The target is immunity protein 8 of a polymorphic toxin system from Actinomycetes. Its binding site spans an acidic helical surface and the neighboring loops and strands, with nonpolar side chains among the carboxylates. The binder is a 66-residue minibinder.

Target sequence: MPVGVSGYGPAMPKLVVEIHVPLVPAPDVADGEYEYPWILDLDDYVMDLDEETDGAECLDDSEDYDGSYVFFITGSSEEKLLAIASKIAARSGVPAGAFAMVTDDEAEGFGMGRRVELPAR

Starting binder sequence: SLEEQLQAIIREFQEEFPLLTEAEIRTVAEAKLAYLREPESAANRNRYRRAYRYAKIANKFPRPRQ

Predicted starting complex, target first:
């Protein structure tokens, strides 16, 4: 804990990777069917992270932002989180143009931080 | 009773998610009730968390022309 604040260790921002996926309707969707089945597929995938990986987890936030649907992952190293984001971008049915923003839990809004094109090299 | 609790949760979610079908509302309501009955259960917590996230997505991006 910094001097003058007792009881707690340093307050370092927690690394968060935002995965931005363009909100593109799936092609050939029949009347009355979901236009974005890939959102549901991706949501299932990210929800499974805390069962499978070294501390990686999906935050409860997920939002549309600036023409994309955004998933938030945390709990692991930048390298691991970007690997997960790259797998998401490569999944069947996911629109082209997905990218990551490397940020933290103290950012004032979405889309802040460092942009990384997906899949990451 | 459990049925009374379920109906109260259903009414709550109908207000929160006005664009969901009755079946979609019942699904998230049943998941919440299961969680409330056994909050220590990781399986019930995960079931409710998933159902609630689905409900948010389905309400935000409803099926067109239905």
């Amino acid at each position: 804990m910094p001097v003058g604040v007792s009881g707690y260790g340093p307050a370092m921002p927690k690394l968060v990777v935002e995965i931005h996926v363009p909100l593109v309707p799936a092609p050939d969707v029949a009347d009355g069917e979901y236009e974005y089945p890939w959102i549901l597929d991706l949501d299932d995938y990210v929800m499974d992270l805390d069962e499978e990986t070294d501390g990686a987890e999906c935050l409860d936030d997920s939002e549309d932002y600036d023409g994309s649907y955004v998933f938030f992952i945390t709990g692991s190293s930048e390298e691991k989180l970007l690997a997960i984001a790259s797998k998401i971008a490569a999944r069947s049915g996911v629109p082209a143009g997905a990218f990551a923003m490397v940020t933290d839990d103290e950012a004032e809004g979405f889309g802040m931080g460092r942009r990384v094109e997906l899949p990451a090299r | 009773s459990l049925e009374e609790q379920l109906q109260a949760i259903i009414r709550e979610f109908q207000e929160e998610f006005p664009l969901l079908t009755e079946a979609e509302i019942r699904t998230v309501a049943e998941a919440k009730l299961a969680y409330l009955r056994e909050p220590e259960s990781a399986a019930n917590r995960n079931r409710y968390r998933r159902a609630y996230r689905y409900a948010k997505i389905a309400n935000k991006f409803p099926r067109p022309r239905q």

All structures and binding effects described here are computational predictions, not measurements. The starting binder meets the target through helix 3 and the loop that follows it. Each variant is made from, and compared with, the best binder so far, called the template.

## Variant 1

The binder receives the mutation Arg63Val, and predicted binding is essentially unchanged. In the binder's loop, Arg63 lies against target Gly32 and Tyr34 and hydrogen-bonds to the Gly32 backbone. Valine touches both residues without that bond, which suggests that the bond contributes little. The template is retained.

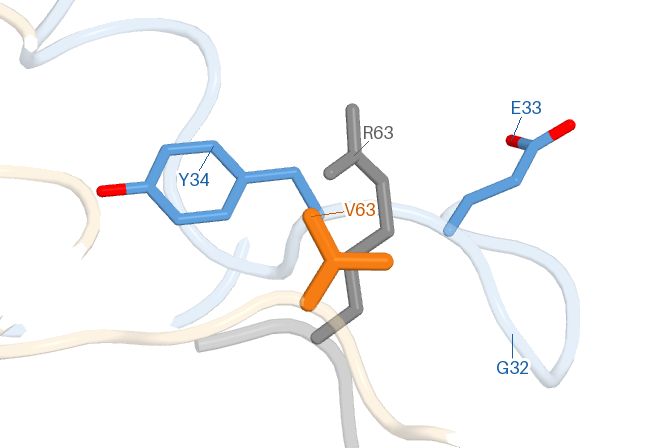
Arg63Val, with the old side chain in gray, the new one in orange, and target Gly32, Glu33 and Tyr34 in blue. Each close-up shows one of several predicted models, with close polar atoms joined by dashes; the discussion ignores those that don't recur across predictions.

## Variant 2

Carrying Glu16Lys and Asn46Glu, the binder is predicted to bind worse than the template. Binder Glu16, in helix 1, has no stable target contact, while Asn46, in helix 3, grazes target Glu51. A glutamate there may be repelled, but the variant cannot be placed reliably and the two effects cannot be separated. Neither mutation is kept.

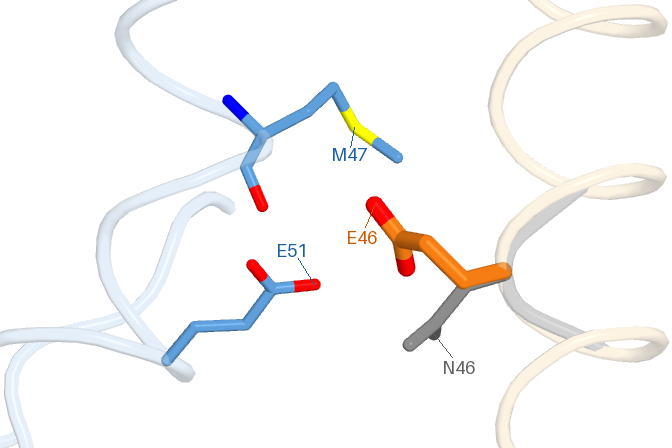
Asn46Glu near target Met47 and Glu51, with the variant superposed on the template's pose.

## Variant 3

With Gln7Glu and Arg63Val in place, computed binding stays about level. Binder position 7, in helix 1, makes no lasting target contact with either side chain. Val63 again gives up the hydrogen bond to target Gly32 and here rests only on target Tyr34. The template is unchanged.

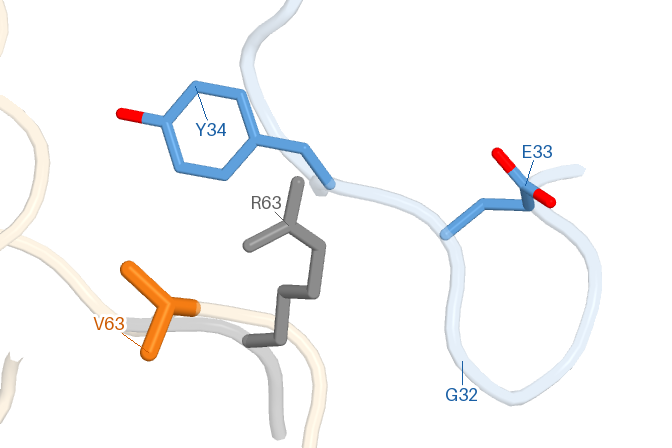
Arg63Val beside target Gly32, Glu33 and Tyr34.

## Variant 4

The modeled complex suggests that Arg49His and Ala58Leu, both in helix 3, together tighten binding. Histidine loses the arginine's contact with target Met47, its hydrogen bond to the target Cys58 backbone and its salt bridge to target Asp60. Leucine settles against target Tyr34, which alanine scarcely reaches.

The pose also shifts. Binder Lys60 and the Phe61 backbone gain hydrogen bonds to target Ser62 and Tyr34, respectively, while binder Arg50 and Arg53 lose some polar contacts. Added nonpolar packing may outweigh the losses, although neither mutation is tested alone. Both enter the template.

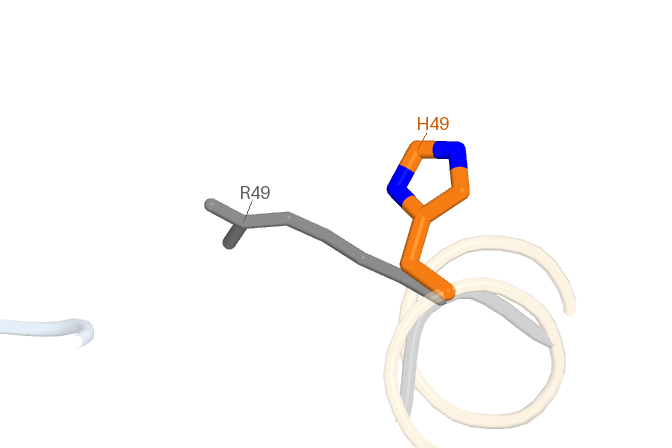
Arg49His, with the previous binder superposed on the new pose and no target residue near enough to draw.

## Variant 5

The binder with Arg53Ile and Tyr54Trp is expected to bind far less avidly than the template. In helix 3, Arg53 pairs with target Asp43 and lies against target Met47, while Tyr54 touches target Leu40 and hydrogen-bonds to target Asp44. Isoleucine cannot form a salt bridge, and tryptophan may be too bulky, but no reliable pose is available to distinguish these causes. Both are discarded.

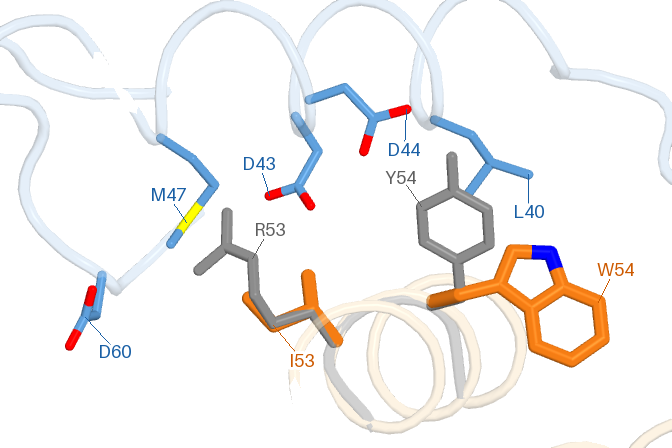
Arg53Ile and Tyr54Trp superposed on the template's pose, with target Leu40, Asp43, Asp44, Met47 and Asp60.

## Variant 6

Leu58Ile is introduced, and the predicted outcome is an improvement in binding. Both isomers rest against target Tyr34, and binder Phe61 gains a contact with target Ser62. The different branching may fit this pose better, but the contacts explain little of the gain. Ile58 is carried forward.

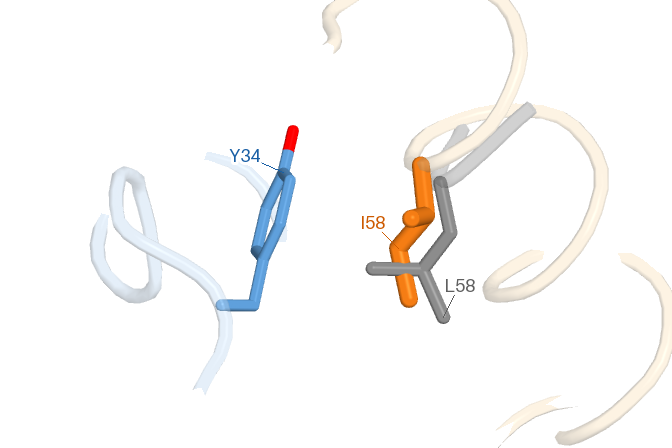
Leu58Ile next to target Tyr34.

## Variant 7

Carrying His49Arg, Tyr54Ile and Arg63Pro, the binder is predicted to bind better than the template. The restored Arg49 touches target Met47, forms salt bridges with target Asp50 and Asp60, and hydrogen-bonds to the target Cys58 backbone. Ile54 loses the tyrosine's contacts with target Leu40 and Asp44. Pro63 lies against target Tyr34, whereas the arginine only brushes target Glu35.

The pose shifts, bringing binder Arg50 to target Met47 and Asp48 but parting binder Lys60 and Phe61 from target Ser62. Better charge pairing plausibly contributes, though no single mutation can be credited. All three enter the template.

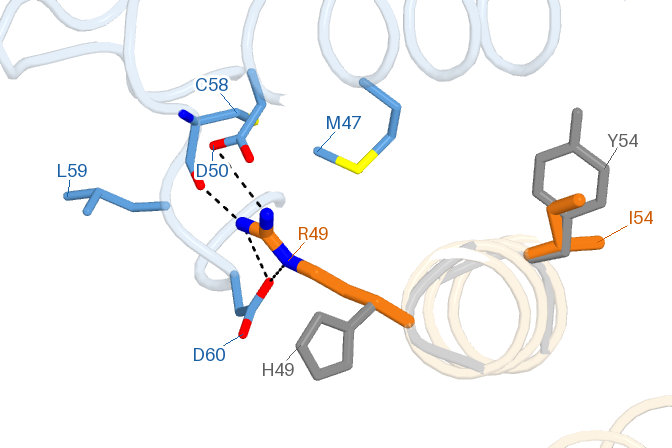
His49Arg and Tyr54Ile with target Met47, Asp50, Cys58, Leu59 and Asp60, the previous binder being superposed on the new pose.

## Variant 8

With Ile58Leu in place, predicted binding rises. Leucine now reaches target Leu40, whereas isoleucine touches target Tyr34. Binder Pro64 gains a contact with target Glu33, and binder Lys60 loses its salt bridge to target Glu63. Because this mutation reverses variant 6, the preferred isomer appears to depend on the pose and surrounding residues, both of which have since changed. Leu58 is carried forward.

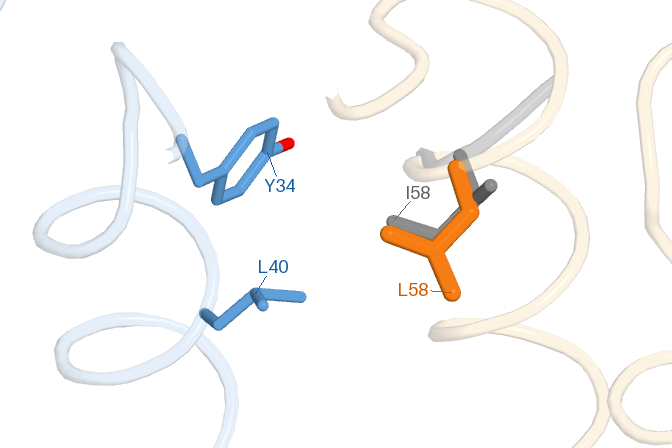
Ile58Leu with target Tyr34 and Leu40.

## Variant 9

The modeled complex suggests that Pro63Val loosens binding. Valine keeps the contact with target Tyr34 and adds target Gly32, but binder Pro64 leaves target Gly32 and Glu33, and binder Leu58 moves from target Leu40 to Tyr34. Proline restricts the backbone and may thereby hold its neighbors in place. The template keeps Pro63.

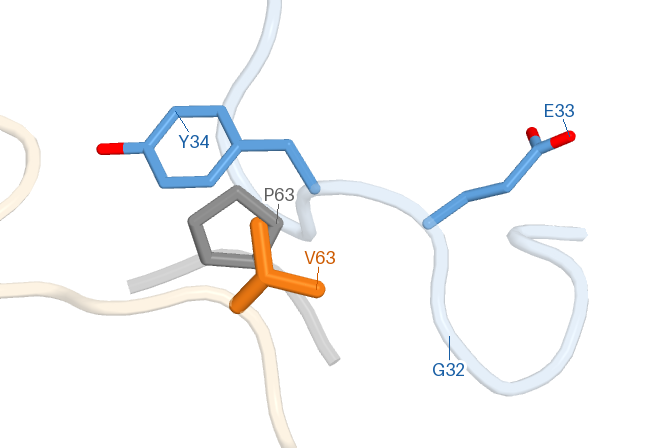
Pro63Val beside target Gly32, Glu33 and Tyr34.

## Variant 10

The binder with Leu58Val is expected to bind much less avidly than the template. Valine, a carbon smaller, loses target Leu40 and finds no stable partner. The hydrogen bond from the binder's Phe61 backbone to target Tyr34 also disappears, as does the contact of binder Pro64 with target Glu33. Reach at position 58 thus seems to help seat the adjacent loop. Leu58 stays.

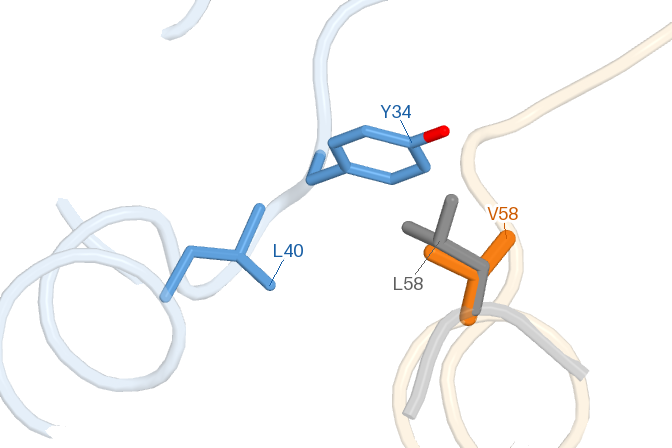
Leu58Val with target Tyr34 and Leu40.

## Variant 11

The binder receives Arg53Tyr, and the result is a large decline in predicted binding. Arg53 lies against target Asp43 and Met47, forms salt bridges with target Asp43 and Asp60, and hydrogen-bonds to target Ser62 and the Leu59 backbone. The variant has no dependable pose, probably because a neutral ring cannot replace a charged group that donates hydrogen bonds in several directions. Arg53 is retained.

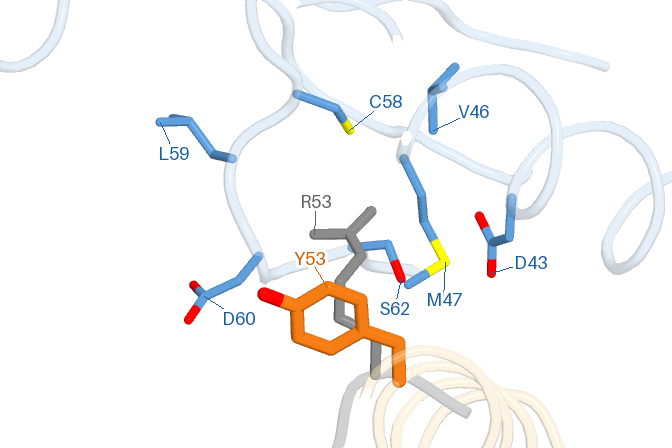
Arg53Tyr among target Asp43, Val46, Met47, Cys58, Leu59, Asp60 and Ser62.

## Variant 12

With Asn46Arg, Ile54Arg and Pro63Val in place, computed binding falls sharply. Whereas Asn46 simply touches target Glu51, Arg46 pairs with target Asp48, Asp50 and Glu51. Arg54 pairs with target Asp44, and Val63 stays on target Tyr34. However, binder Arg49 and Arg50 lose their salt bridges to target Asp50 and Glu51, respectively. The added arginines may compete with the existing ones, and Pro63Val is already unfavorable alone. None is kept.

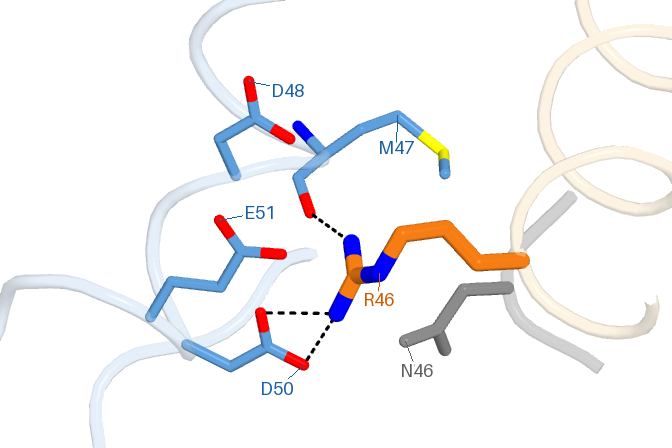
Asn46Arg with target Met47, Asp48, Asp50 and Glu51.

## Variant 13

Modeling suggests that Leu58Lys and Pro63Gly together weaken binding. The long lysine side chain still reaches target Leu40 and adds target Tyr34, while glycine loses Tyr34 and only skims target Tyr36. Binder Ile57 also separates from target Leu40. A charge beside nonpolar residues, a more flexible loop, or both could be responsible. The template stands.

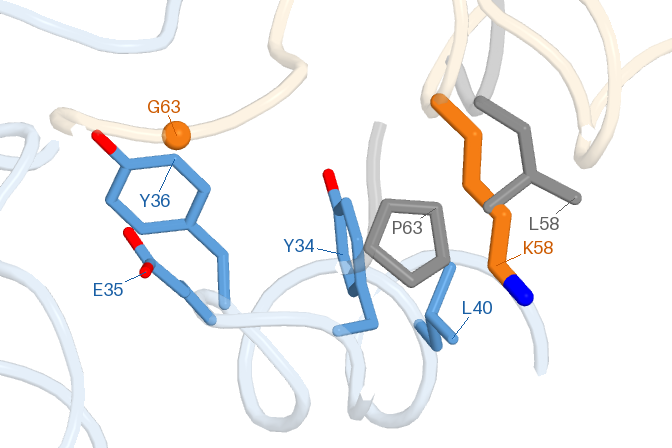
Leu58Lys and Pro63Gly with target Tyr34, Glu35, Tyr36 and Leu40.

## Variant 14

The binder with Arg50Glu is expected to bind far less avidly than the template. Arg50, in helix 3, forms salt bridges with target Asp44, Asp48 and Glu51 and hydrogen-bonds to the target Met47 backbone. Glutamate instead puts a negative charge near Asp44. The pose shifts, and binder Asn46 and Arg49 also lose contacts, consistent with repulsion unsettling this part of the helix. Arg50 is retained.

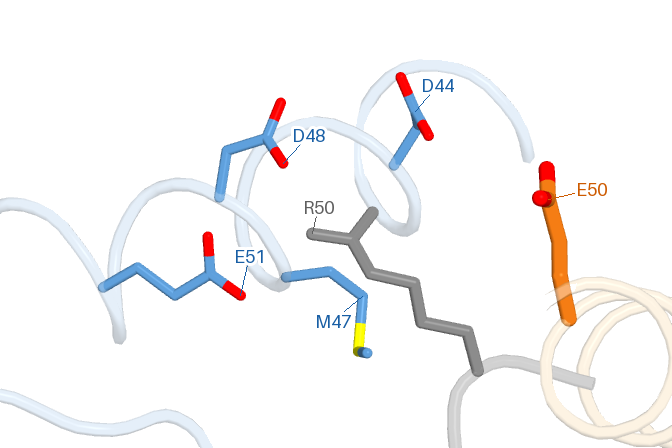
Arg50Glu with target Asp44, Met47, Asp48 and Glu51.

## Variant 15

Leu58Phe, Pro62Asn and Pro64Gln are introduced together, and predicted binding declines steeply. Phe58 touches target Tyr34 as well as Leu40, and Asn62 meets Tyr34 more fully than the proline does. Gln64 trades target Gly32 and Glu33 for Glu35, while binder Pro63 loses target Tyr34. The larger ring or the loss of the prolines may rearrange the loop. The template is unchanged.

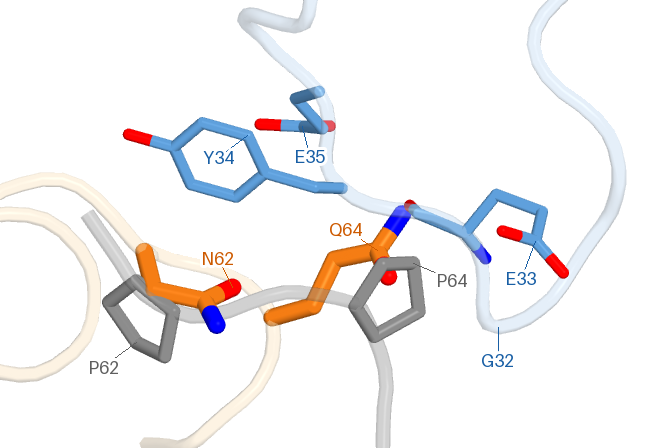
Pro64Gln and Pro62Asn with target Gly32, Glu33, Tyr34 and Glu35, the template being superposed on the new pose.

## Variant 16

Carrying Asn46Arg, Lys60Leu and Pro63Val, the binder is predicted to bind much worse than the template. Arg46 pairs with target Asp44 and Asp48 while binder Arg50 loses target Asp48 and Glu51, again suggesting competition. Leu60, in helix 3, touches target Ser62 and Glu63 but cannot keep the lysine's salt bridge to target Asp64. Val63 remains on target Tyr34. Any of the three may contribute, and none is kept.

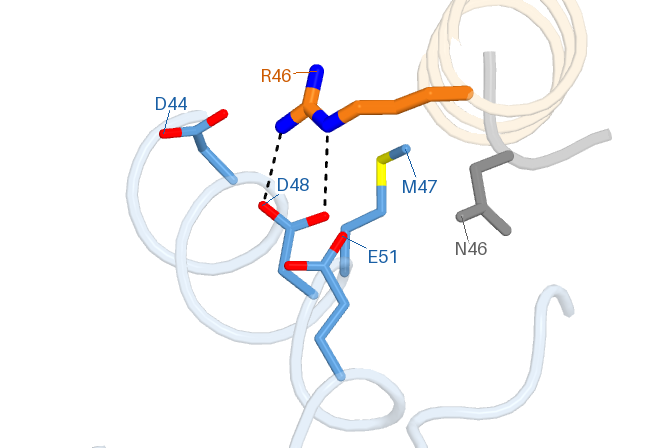
Asn46Arg with target Asp44, Met47, Asp48 and Glu51.

## Variant 17

With Pro64Ser in place, computed binding falls. Proline rests against target Gly32 and Glu33, whereas serine makes only marginal contact with Gly32. The binder's Phe61 backbone also loses its hydrogen bond to target Tyr34, so the proline ring probably supplies both contact surface and loop shape. Pro64 stays.

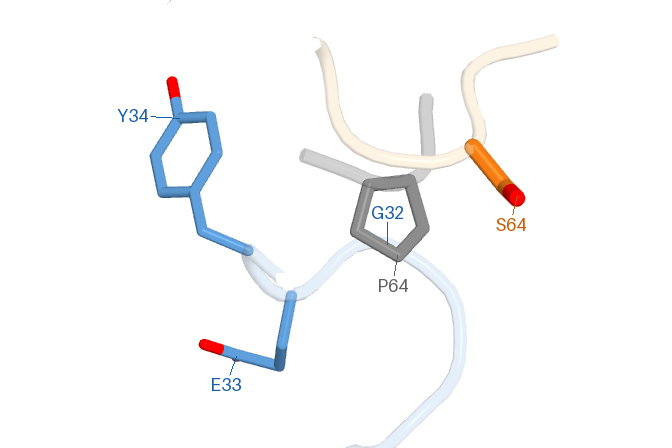
Pro64Ser beside target Gly32, Glu33 and Tyr34.

## Variant 18

Modeling suggests that Arg53Asn, Ile57Val and Pro62Arg together greatly loosen binding. The variant cannot be positioned with confidence, so any explanation rests on the template. Asparagine lacks the charge and length with which Arg53 spans target Asp43 and Asp60, and valine offers less surface than Ile57 to target Ile39 and Leu40. Pro62 only grazes target Tyr34 but may stiffen the loop. All three mutations are discarded.

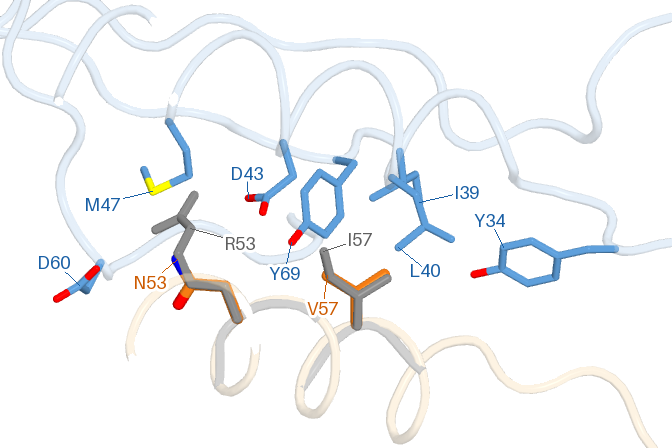
Arg53Asn and Ile57Val superposed on the template's pose, with target Tyr34, Ile39, Leu40, Asp43, Met47, Asp60 and Tyr69.

## Variant 19

The binder with Lys60Tyr, Phe61Glu and Pro63Asp is expected to bind far less avidly than the template. In the template, Phe61 sits among target Leu23, Tyr36, Ile39 and Tyr69, Lys60 pairs with target Asp64, and Pro63 meets target Tyr34. No reliable pose emerges for the variant. A carboxylate is probably costly in the largely nonpolar setting of Phe61, and the added negative charge may be repelled by the acidic site. None is kept.

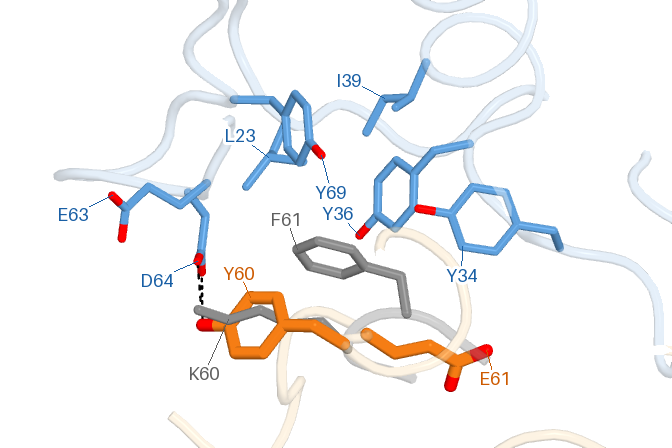
Phe61Glu and Lys60Tyr with target Leu23, Tyr34, Tyr36, Ile39, Glu63, Asp64 and Tyr69.

## Final design and target preferences

The best design is variant 8, which differs from the start by Tyr54Ile, Ala58Leu and Arg63Pro. It is predicted to bind far better than the starting binder, and its interface is modeled with confidence.

Final binder sequence: SLEEQLQAIIREFQEEFPLLTEAEIRTVAEAKLAYLREPESAANRNRYRRAYRIAKILNKFPPPRQ

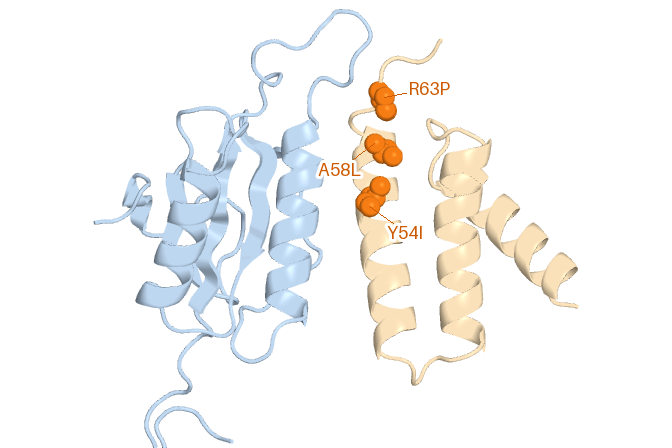
The final complex, with the target in pale blue, the binder in pale orange and side chains that differ from the start as orange spheres.

The predictions favor a binder helix that presents arginines at positions 49, 50 and 53 to the carboxylates around target Met47. Single mutations support Arg50 and Arg53 directly, whereas the evidence for Arg49 is mixed. Further along, the favored design places Ile57 and Leu58 against target Leu40, Lys60 beside target Asp64, and Phe61 among target Leu23, Tyr36, Ile39 and Tyr69, although of these only position 58 is tested alone. Prolines at binder positions 63 and 64 are preferred against the target loop from Gly32 to Tyr34.

The predictions disfavor replacing binder Arg53, directing acidic side chains at the target's carboxylates, shortening Leu58 to valine, and exchanging the loop prolines for more flexible residues. Variants with extra arginines in helix 3 also fare poorly, though always alongside other mutations, so a new salt bridge is best weighed against the contacts it displaces.